# Designing a minibinder against a Helicobacter DUF1353 protein

The target is a DUF1353 domain-containing protein from Helicobacter.

Target sequence: MNYSPIKVVWSGVKRKFVLLNDCTFNTAGETFVVPNGFLTDFGSIPRPFKPFFDPIGKEVPCYVLHDYLCALSNQGKFSRSKADKILLKSLRESGTSAYRSYMIYAGCRVFSLVRFIQKRIKNERKSIFQTIRI

Starting binder: QIVEIRVDGKKIKVKLKDGFEIKNAILMEDDTLNVFARDPDNPDRRAVLIYDVDTEKKLEENYFDLSKSPIPILEEKDGKPQVRAV

Structure prediction before any mutation:
């Protein structure tokens, strides 16, 4: 995967880091832009699979992109299945082994199923509308 | 100041210091609203605010100044990601 330099700073809040620039990602035959101000914890994979995460490894850009695509999916603007497939493809393009890539992908698919069931129980879909009142 | 953000039939009232502008607000998969703001007159002054959409309460906030720390950059060198400070 090819990506523009990723400028981050710790937000002072838990494990969240904020992007200080727009970041371009070229992967899976597509181009994505993650905007300035996006907060990421460098991983949207389920916690049981996080021990396989290299915190300063080749996979970090893949997790930044995936975290953003998952946020778009939660807003109804992107398919969660496609976001997870892009993660798999970007990991393989970045040189991650097939075994590790598919394990991470499987974890994401299980997590997305769990979230889907939870949201059906809550009977909710999330969206964002911004209204400024001064 | 108070800025209202509408999330799926709820109005989240974000309490923000005067002089800061919201740059984005993103609903995350864990049902938290991540709000990023900056002072346009002093752009090194930034803020992060995190709200729980279900309870409509502020979970976390921090105001910070970029001029007081190096900025790490994640980039690719020799086929590997590296972190450098600027």
């Amino acid at each position: 995967m090819n990506y523009s330099p990723i400028k981050v700073v710790w937000s002072g809040v838990k494990r969240k880091f904020v992007l200080l620039n727009d970041c371009t990602f070229n992967t899976a035959g597509e181009t994505f832009v993650v905007p300035n101000g996006f907060l990421t914890d460098f991983g949207s994979i389920p916690r049981p699979f996080k021990p396989f995460f290299d915190p300063i490894g080749k996979e970090v850009p893949c997790y930044v992109l995936h975290d953003y695509l998952c946020a778009l999916s939660n807003q109804g603007k992107f398919s969660r299945s496609k976001a997870d497939k892009i993660l798999l493809k970007s990991l393989r393009e970045s040189g991650t082994s097939a075994y590790r890539s598919y394990m991470i992908y499987a974890g994401c698919r299980v997590f997305s199923l769990v979230r889907f069931i939870q949201k059906r129980i809550k009977n909710e879909r999330k969206s964002i509308f911004q209204t400024i009142r001064i | 100041q108070i800025v209202e953000i509408r999330v799926d039939g709820k109005k989240i009232k974000v309490k923000l210091k005067d002089g800061f502008e919201i740059k984005n607000a993103i609903l995350m998969e864990d049902d938290t609203l991540n709000v990023f703001a900056r002072d346009p007159d002093n752009p090194d002054r930034r803020a992060v605010l995190i709200y729980d959409v279900d309870t409509e309460k502020k979970l976390e906030e921090n105001y910070f100044d970029l001029s007081k720390s190096p900025i790490p950059i994640l980039e690719e060198k020799d086929g590997k990601p590296q972190v450098r400070a600027v």

Every structure and binding outcome here is a model's prediction, not a measurement.

## The binder's loops and neighboring strands

Which binds more tightly: a binder variant with glutamate 29 to aspartate and asparagine 34 to methionine, or the parent sequence (the best design so far)? The parent is predicted to win by far. Its loop residue Glu29 forms a salt bridge with the target's Arg80, while Asn34, on the fourth strand, rests against the target's Leu39. The variant has no reliable pose, so neither mutation can be singled out.

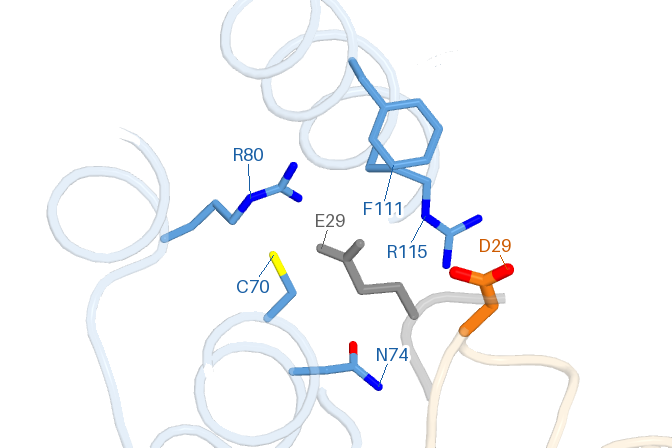
Glutamate 29 to aspartate, overlaid on the parent's pose near target Cys70, Arg80 and Arg115, with the old side chain gray, the new one orange and target residues blue. Dashes in these pictures mark polar contacts in a single prediction; only those that persist from model to model count as bonds in the text.

Where does aspartate 8 to glycine stand relative to the parent sequence? About level in predicted binding. Asp8, in a loop, touches the target's Lys126 and makes a backbone hydrogen bond with Ser127. Glycine only grazes Ser127, suggesting those contacts are dispensable.

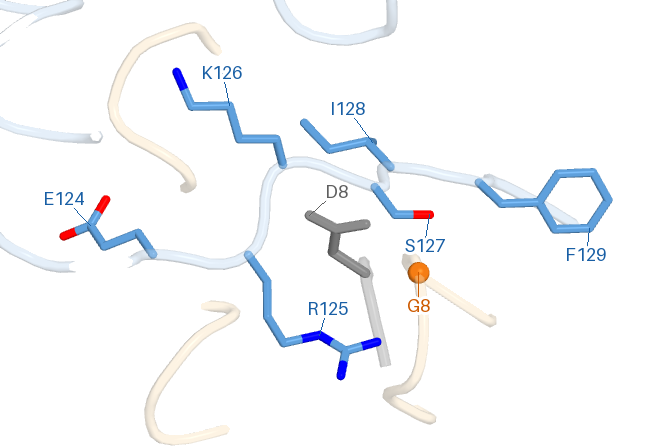
Aspartate 8 to glycine, near target Lys126 and Ser127.

Would glutamate 29 to leucine with valine 48 to leucine tighten or loosen the grip? Loosen it greatly, the model predicts. Leu29 cannot form a salt bridge, and enlarging Val48 on the fifth strand might crowd the target's Ser11 and Leu39. Without a dependable pose, both explanations are guesses.

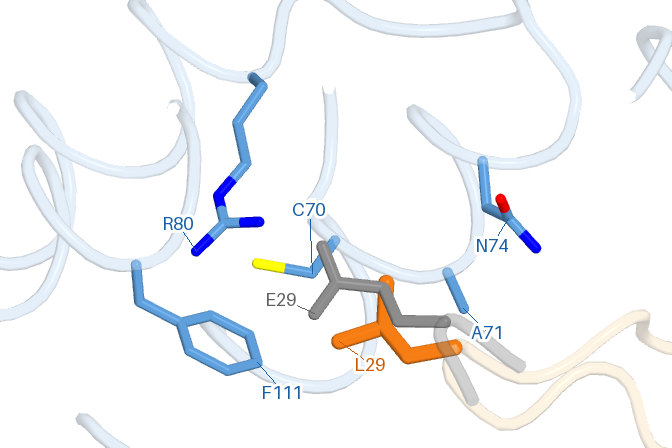
Glutamate 29 to leucine, near target Cys70, Asn74 and Arg80.

Is it true that leucine 66 to methionine with isoleucine 73 to lysine binds more poorly? Yes, predicted binding is far weaker. The parent's loop residue Leu66 meets the target's Val9 and Leu20, and Ile73 on the seventh strand meets the target's Pro5 and Lys7. A positive charge beside Lys7 could be unwelcome, but the model finds no convincing placement for this variant.

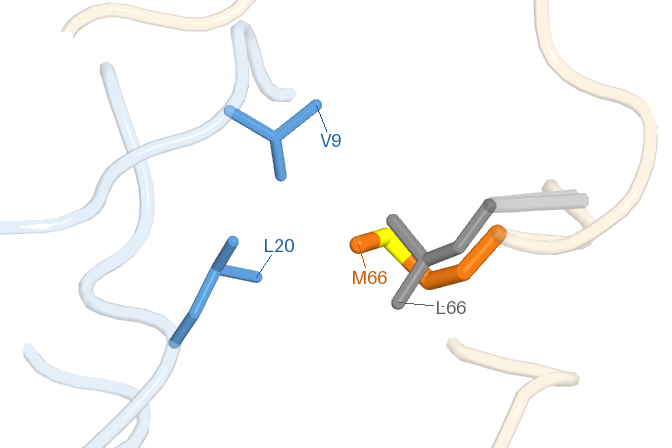
Leucine 66 to methionine, near target Val9 and Leu20.

## The third, sixth and seventh strands

Which holds on better, the parent sequence or glutamate 21 to arginine with leucine 27 to phenylalanine? The variant is predicted to, and both third-strand mutations carry forward. Position 21 makes no steady contact either way. Leu27 touches the target's Lys126 and Ile128, whereas Phe27 lies against Asn74 and Gln75, hydrogen-bonding to Gln75 through its backbone. The ring is the likelier contributor, though it is not tested alone.

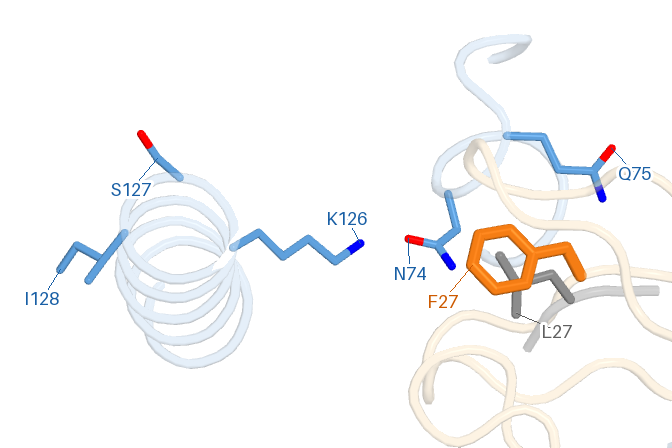
Leucine 27 to phenylalanine, with target Asn74, Gln75, Lys126 and Ile128.

How does leucine 74 to glutamate with glutamate 75 to arginine compare? It falls far behind in the prediction, with no trustworthy pose. On the seventh strand, Leu74 pairs backbones with the target's Ile6 and nestles against Ile6, Val60 and Pro61, while Glu75 touches the target's Pro5. Putting a charge into Leu74's hydrophobic surroundings is a plausible cause.

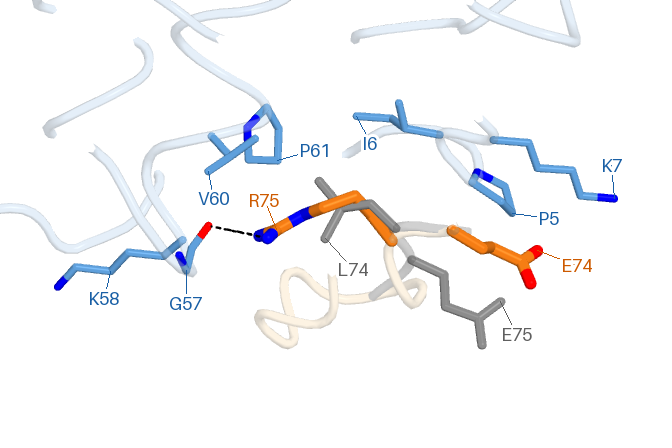
Leucine 74 to glutamate and glutamate 75 to arginine, near target Pro5, Ile6, Val60 and Pro61.

Does phenylalanine 64 to aspartate strengthen or weaken the hold? It weakens the predicted hold. Phe64, on the sixth strand, covers the target's Val9 and Ser11. Aspartate keeps no steady contact, the pose shifts, and the binder's Leu66 and Ile71 leave the target's Leu20. This patch seems to favor a nonpolar cover.

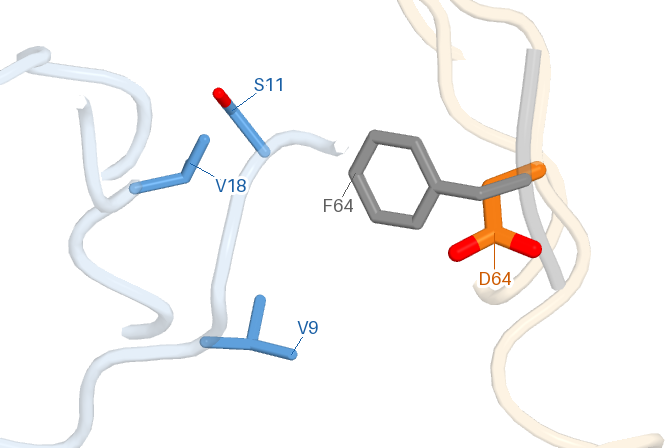
Phenylalanine 64 to aspartate, near target Val9, Ser11 and Val18.

Suppose a colleague expects isoleucine 26 to phenylalanine to bind more poorly: does the model agree? No, it predicts stronger binding, and this variant becomes the parent sequence. Ile26, on the third strand, touches only the target's Phe38, while the larger ring also reaches Pro35 and Tyr68. Fuller packing in this aromatic patch apparently outweighs losses elsewhere, including the backbone hydrogen bond from binder Pro72 to target Val8.

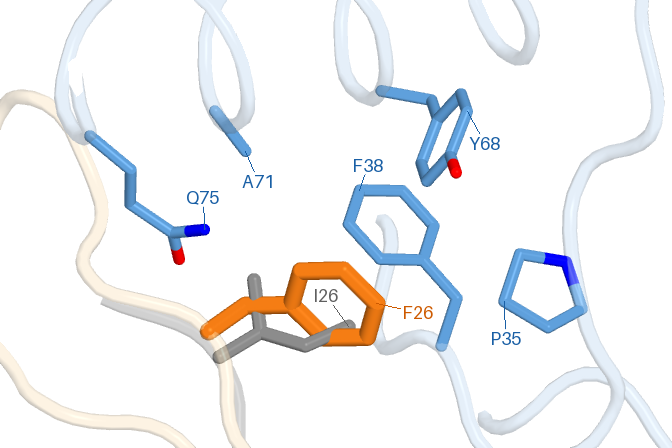
Isoleucine 26 to phenylalanine, with target Pro35, Phe38 and Tyr68.

## The first strand and the contacts across the sheet

Between glutamate 4 to leucine and the parent sequence, which binds more tightly? The parent, according to the model. Glu4, on the first strand, has no steady contact in this parent, while leucine pairs backbones with the target's Ile132 and touches Ile134. Binder Asp31 loses its salt bridge to target Lys122, but the contacts do not clearly explain the decline.

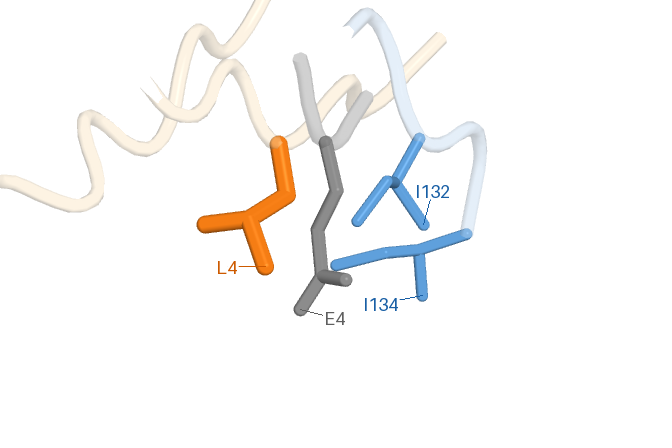
Glutamate 4 to leucine, near target Ile132 and Ile134.

Where does glutamate 29 to leucine with glutamate 75 to lysine land? Behind the parent sequence in predicted binding. Leu29 gains the target's Phe111 but gives up Asn74 and the Arg80 salt bridge. Lys75 no longer rests on the target's Lys7, perhaps through charge repulsion, and the pose shifts. Either mutation could be responsible.

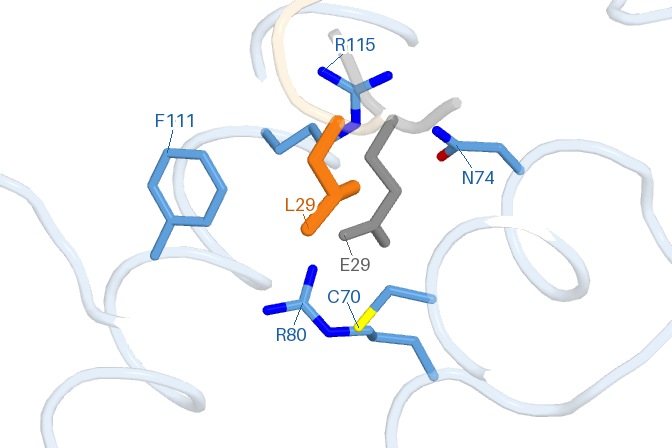
Glutamate 29 to leucine, with target Asn74, Arg80, Phe111 and Arg115.

Would isoleucine 73 to alanine with arginine 84 to glutamine tighten or loosen the grip? The predicted grip is much looser. Gln84, on the eighth strand, removes a positive charge near the target's Lys7, which ought to help. However, Ala73 loses isoleucine's contact with the target's Leu20, the pose moves, and binder Leu74 comes away from target Val8. Lost bulk at 73 is the more plausible cause.

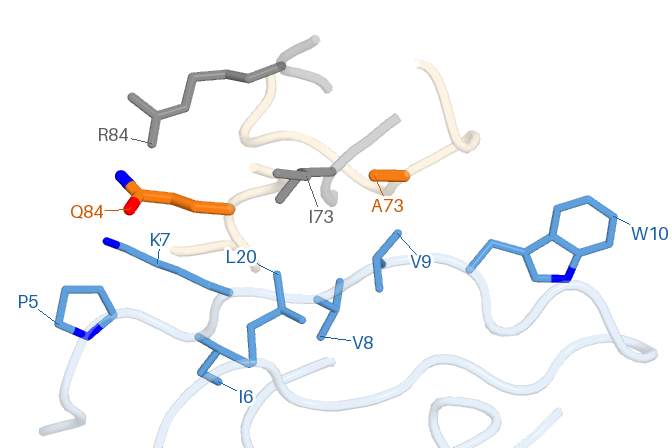
Isoleucine 73 to alanine and arginine 84 to glutamine, with target Lys7, Val8 and Leu20.

Is glutamate 60 to tyrosine with isoleucine 71 to leucine a poorer binder? No, predicted binding is comparable, and the parent sequence stays. Tyr60, on the sixth strand, keeps the target's Val13 and adds Lys14. Leu71, on the seventh, keeps the target's Val9 and adds Trp10. The extra contacts bring no evident gain.

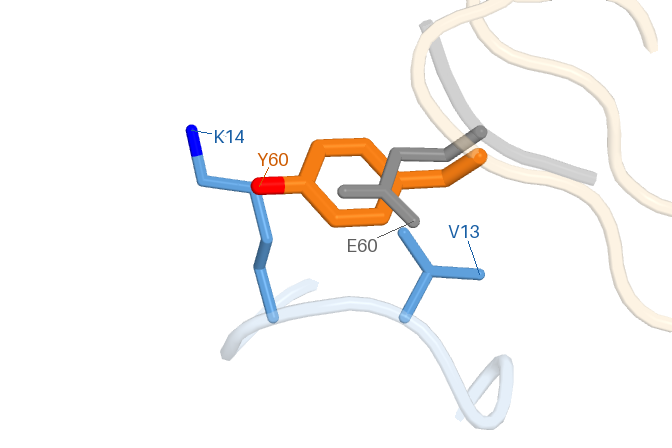
Glutamate 60 to tyrosine, near target Val13 and Lys14.

Which grips harder, the parent sequence or glutamate 4 to leucine with proline 72 to leucine? The variant, by a wide predicted margin, so both mutations are kept. Position 4 has no steady contact before or after. Pro72 only brushes the target's Val8 and Val9, whereas Leu72 restores the backbone hydrogen bond with Val8. Unlike proline, leucine has a backbone NH and fits readily into a strand. Since Leu4 alone fares worse, the gain probably comes from Leu72 or from the combination.

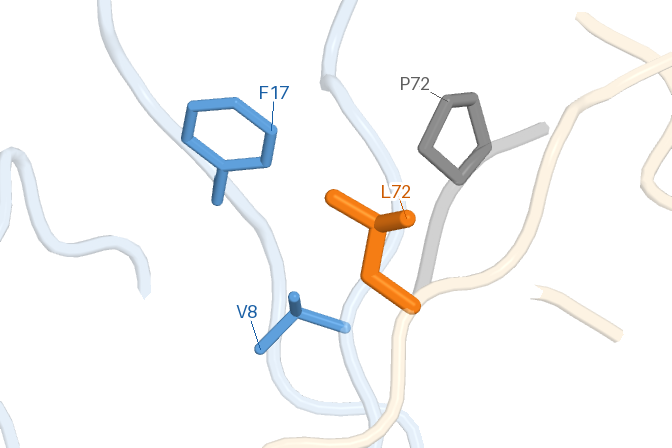
Proline 72 to leucine, with the old binder overlaid on the new pose near target Val8 and Phe17.

## Polar positions around the interface

Where does aspartate 8 to asparagine stand against this parent sequence? Level, as modelled. Asp8 now has no steady contact, and asparagine merely skims the target's Glu124, Arg125 and Ser127. As with glycine, removing this charge seems to matter little.

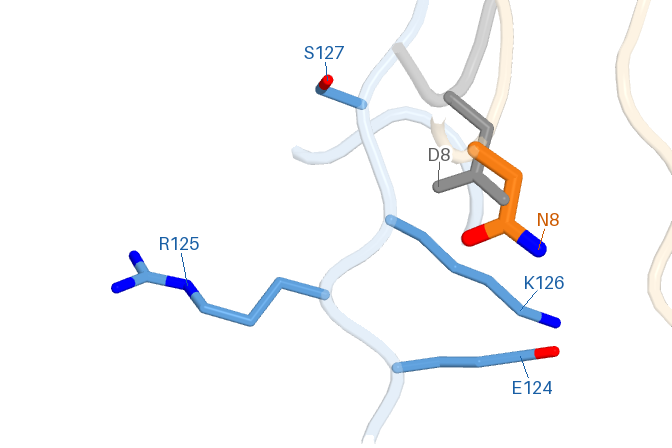
Aspartate 8 to asparagine, near target Glu124, Arg125 and Ser127.

Does glutamate 61 to glutamine tighten or loosen the hold? Probably neither, the model says. Both versions of this sixth-strand residue hardly reach the target's Val13, leaving the charge little to act on.

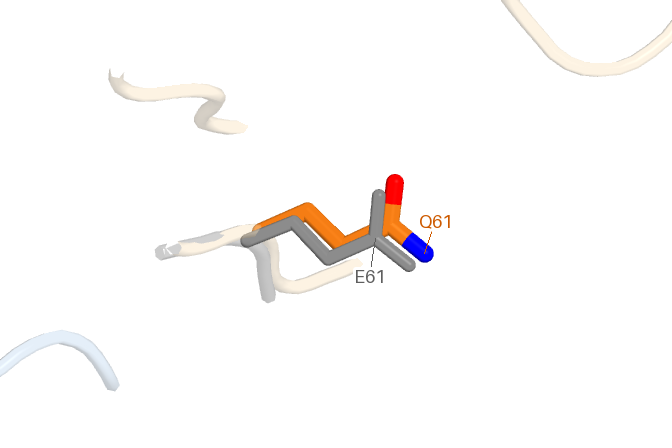
Glutamate 61 to glutamine, with no target residue close enough to draw.

Is it true that arginine 6 to leucine with asparagine 34 to histidine binds less well? No, the predictions are similar. Arg6, on the first strand, has no steady contact, while Leu6 pairs backbones with the target's Gln130 and touches Ile132. His34 retains asparagine's contact with the target's Leu39. Engaging the target's tail again brings no apparent benefit.

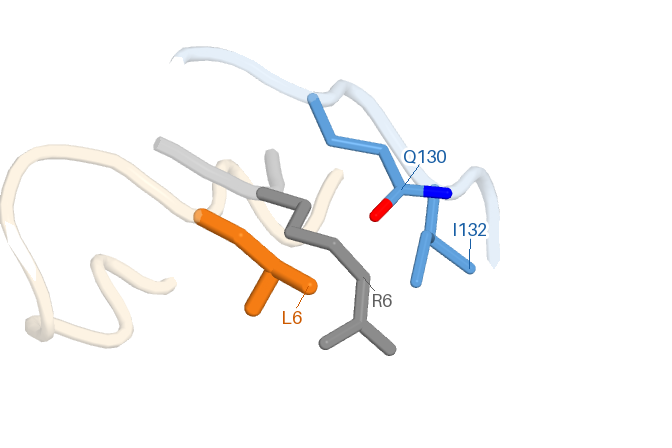
Arginine 6 to leucine, near target Gln130 and Ile132.

Which binds more tightly, glutamate 29 to serine or the parent sequence? They look equivalent in the model. Serine loses the salt bridge to the target's Arg80, but hydrogen-bonds to Asn74, touches Phe111 and keeps the backbone bond to Arg115. The salt bridge thus appears replaceable, and its loss alone is unlikely to explain the earlier variants at 29, which all carry a second mutation.

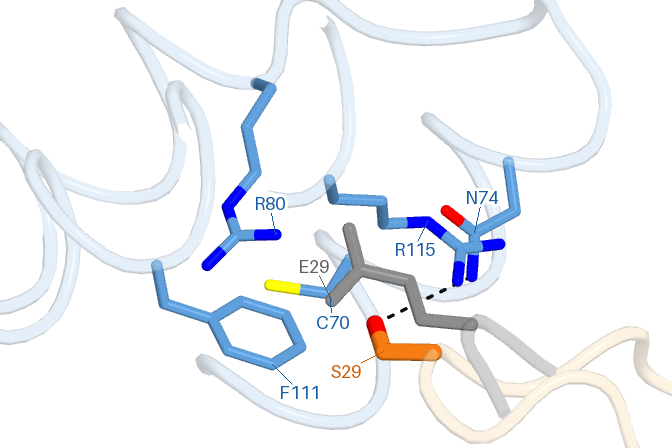
Glutamate 29 to serine, with target Asn74, Arg80, Phe111 and Arg115.

How does glutamate 76 to arginine compare? Its predicted binding is about the same. On the seventh strand, Glu76 only grazes the target's Tyr3, while arginine rests against it. Binder Ile71 meanwhile leaves target Lys7, possibly offsetting the new contact.

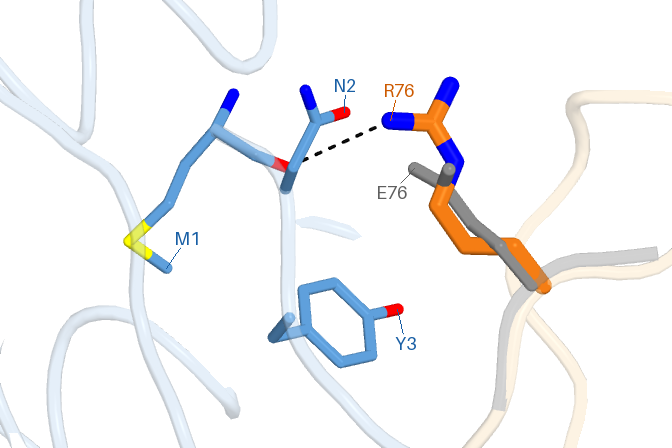
Glutamate 76 to arginine, near target Met1, Asn2 and Tyr3.

Would glutamate 76 to lysine tighten or loosen the grip? Neither, in the prediction. Lysine also lies against the target's Tyr3 and adds a hydrogen bond to the backbone of Met1. This position seems to accept either charge.

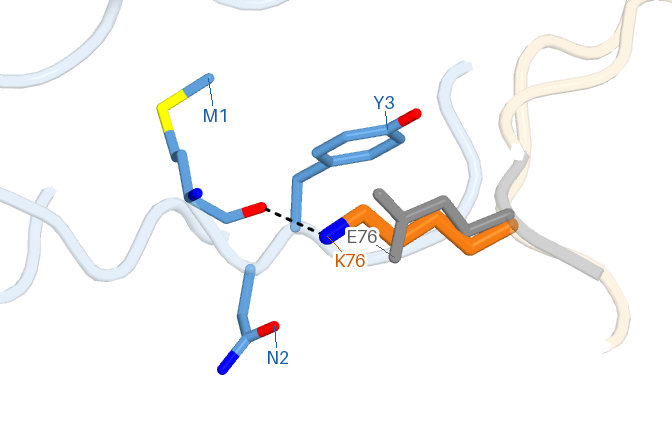
Glutamate 76 to lysine, near target Met1, Asn2 and Tyr3.

## What this target wants

The best design carries Leu4, Arg21, Phe26, Phe27 and Leu72. It has a confidently modelled interface and is predicted to bind far better than the starting binder.

Final binder: QIVLIRVDGKKIKVKLKDGFRIKNAFFMEDDTLNVFARDPDNPDRRAVLIYDVDTEKKLEENYFDLSKSPILILEEKDGKPQVRAV

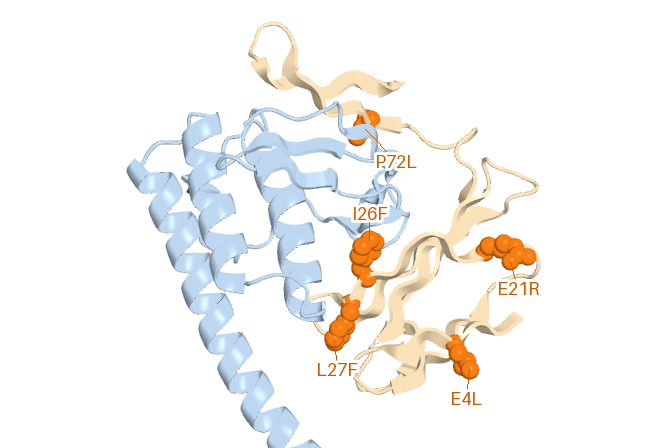
The final complex, with the target pale blue, the binder pale orange and the side chains that differ from the start as orange spheres.

The predictions favor an aromatic ring at binder position 26, against the target's Pro35, Phe38 and Tyr68, and probably another at 27, against its Asn74 and Gln75. They also favor backbone pairing along the target's Ile6 to Val8, supplied by binder Leu72 and Leu74, with leucine apparently preferable to proline at 72.

Binder Phe64 should stay large and nonpolar over the target's Val9. Leu66, Ile73 and Leu74 are best left hydrophobic too, although that evidence comes from paired mutations. Position 29 accepts glutamate or serine, both polar and both preserving the backbone bond to the target's Arg115, while positions 8, 61 and 76 tolerate the changes tried.

The predictions argue against charges at 64, 73 and 74 and against shrinking 73. They give no reward for extra contacts with either end of the target chain.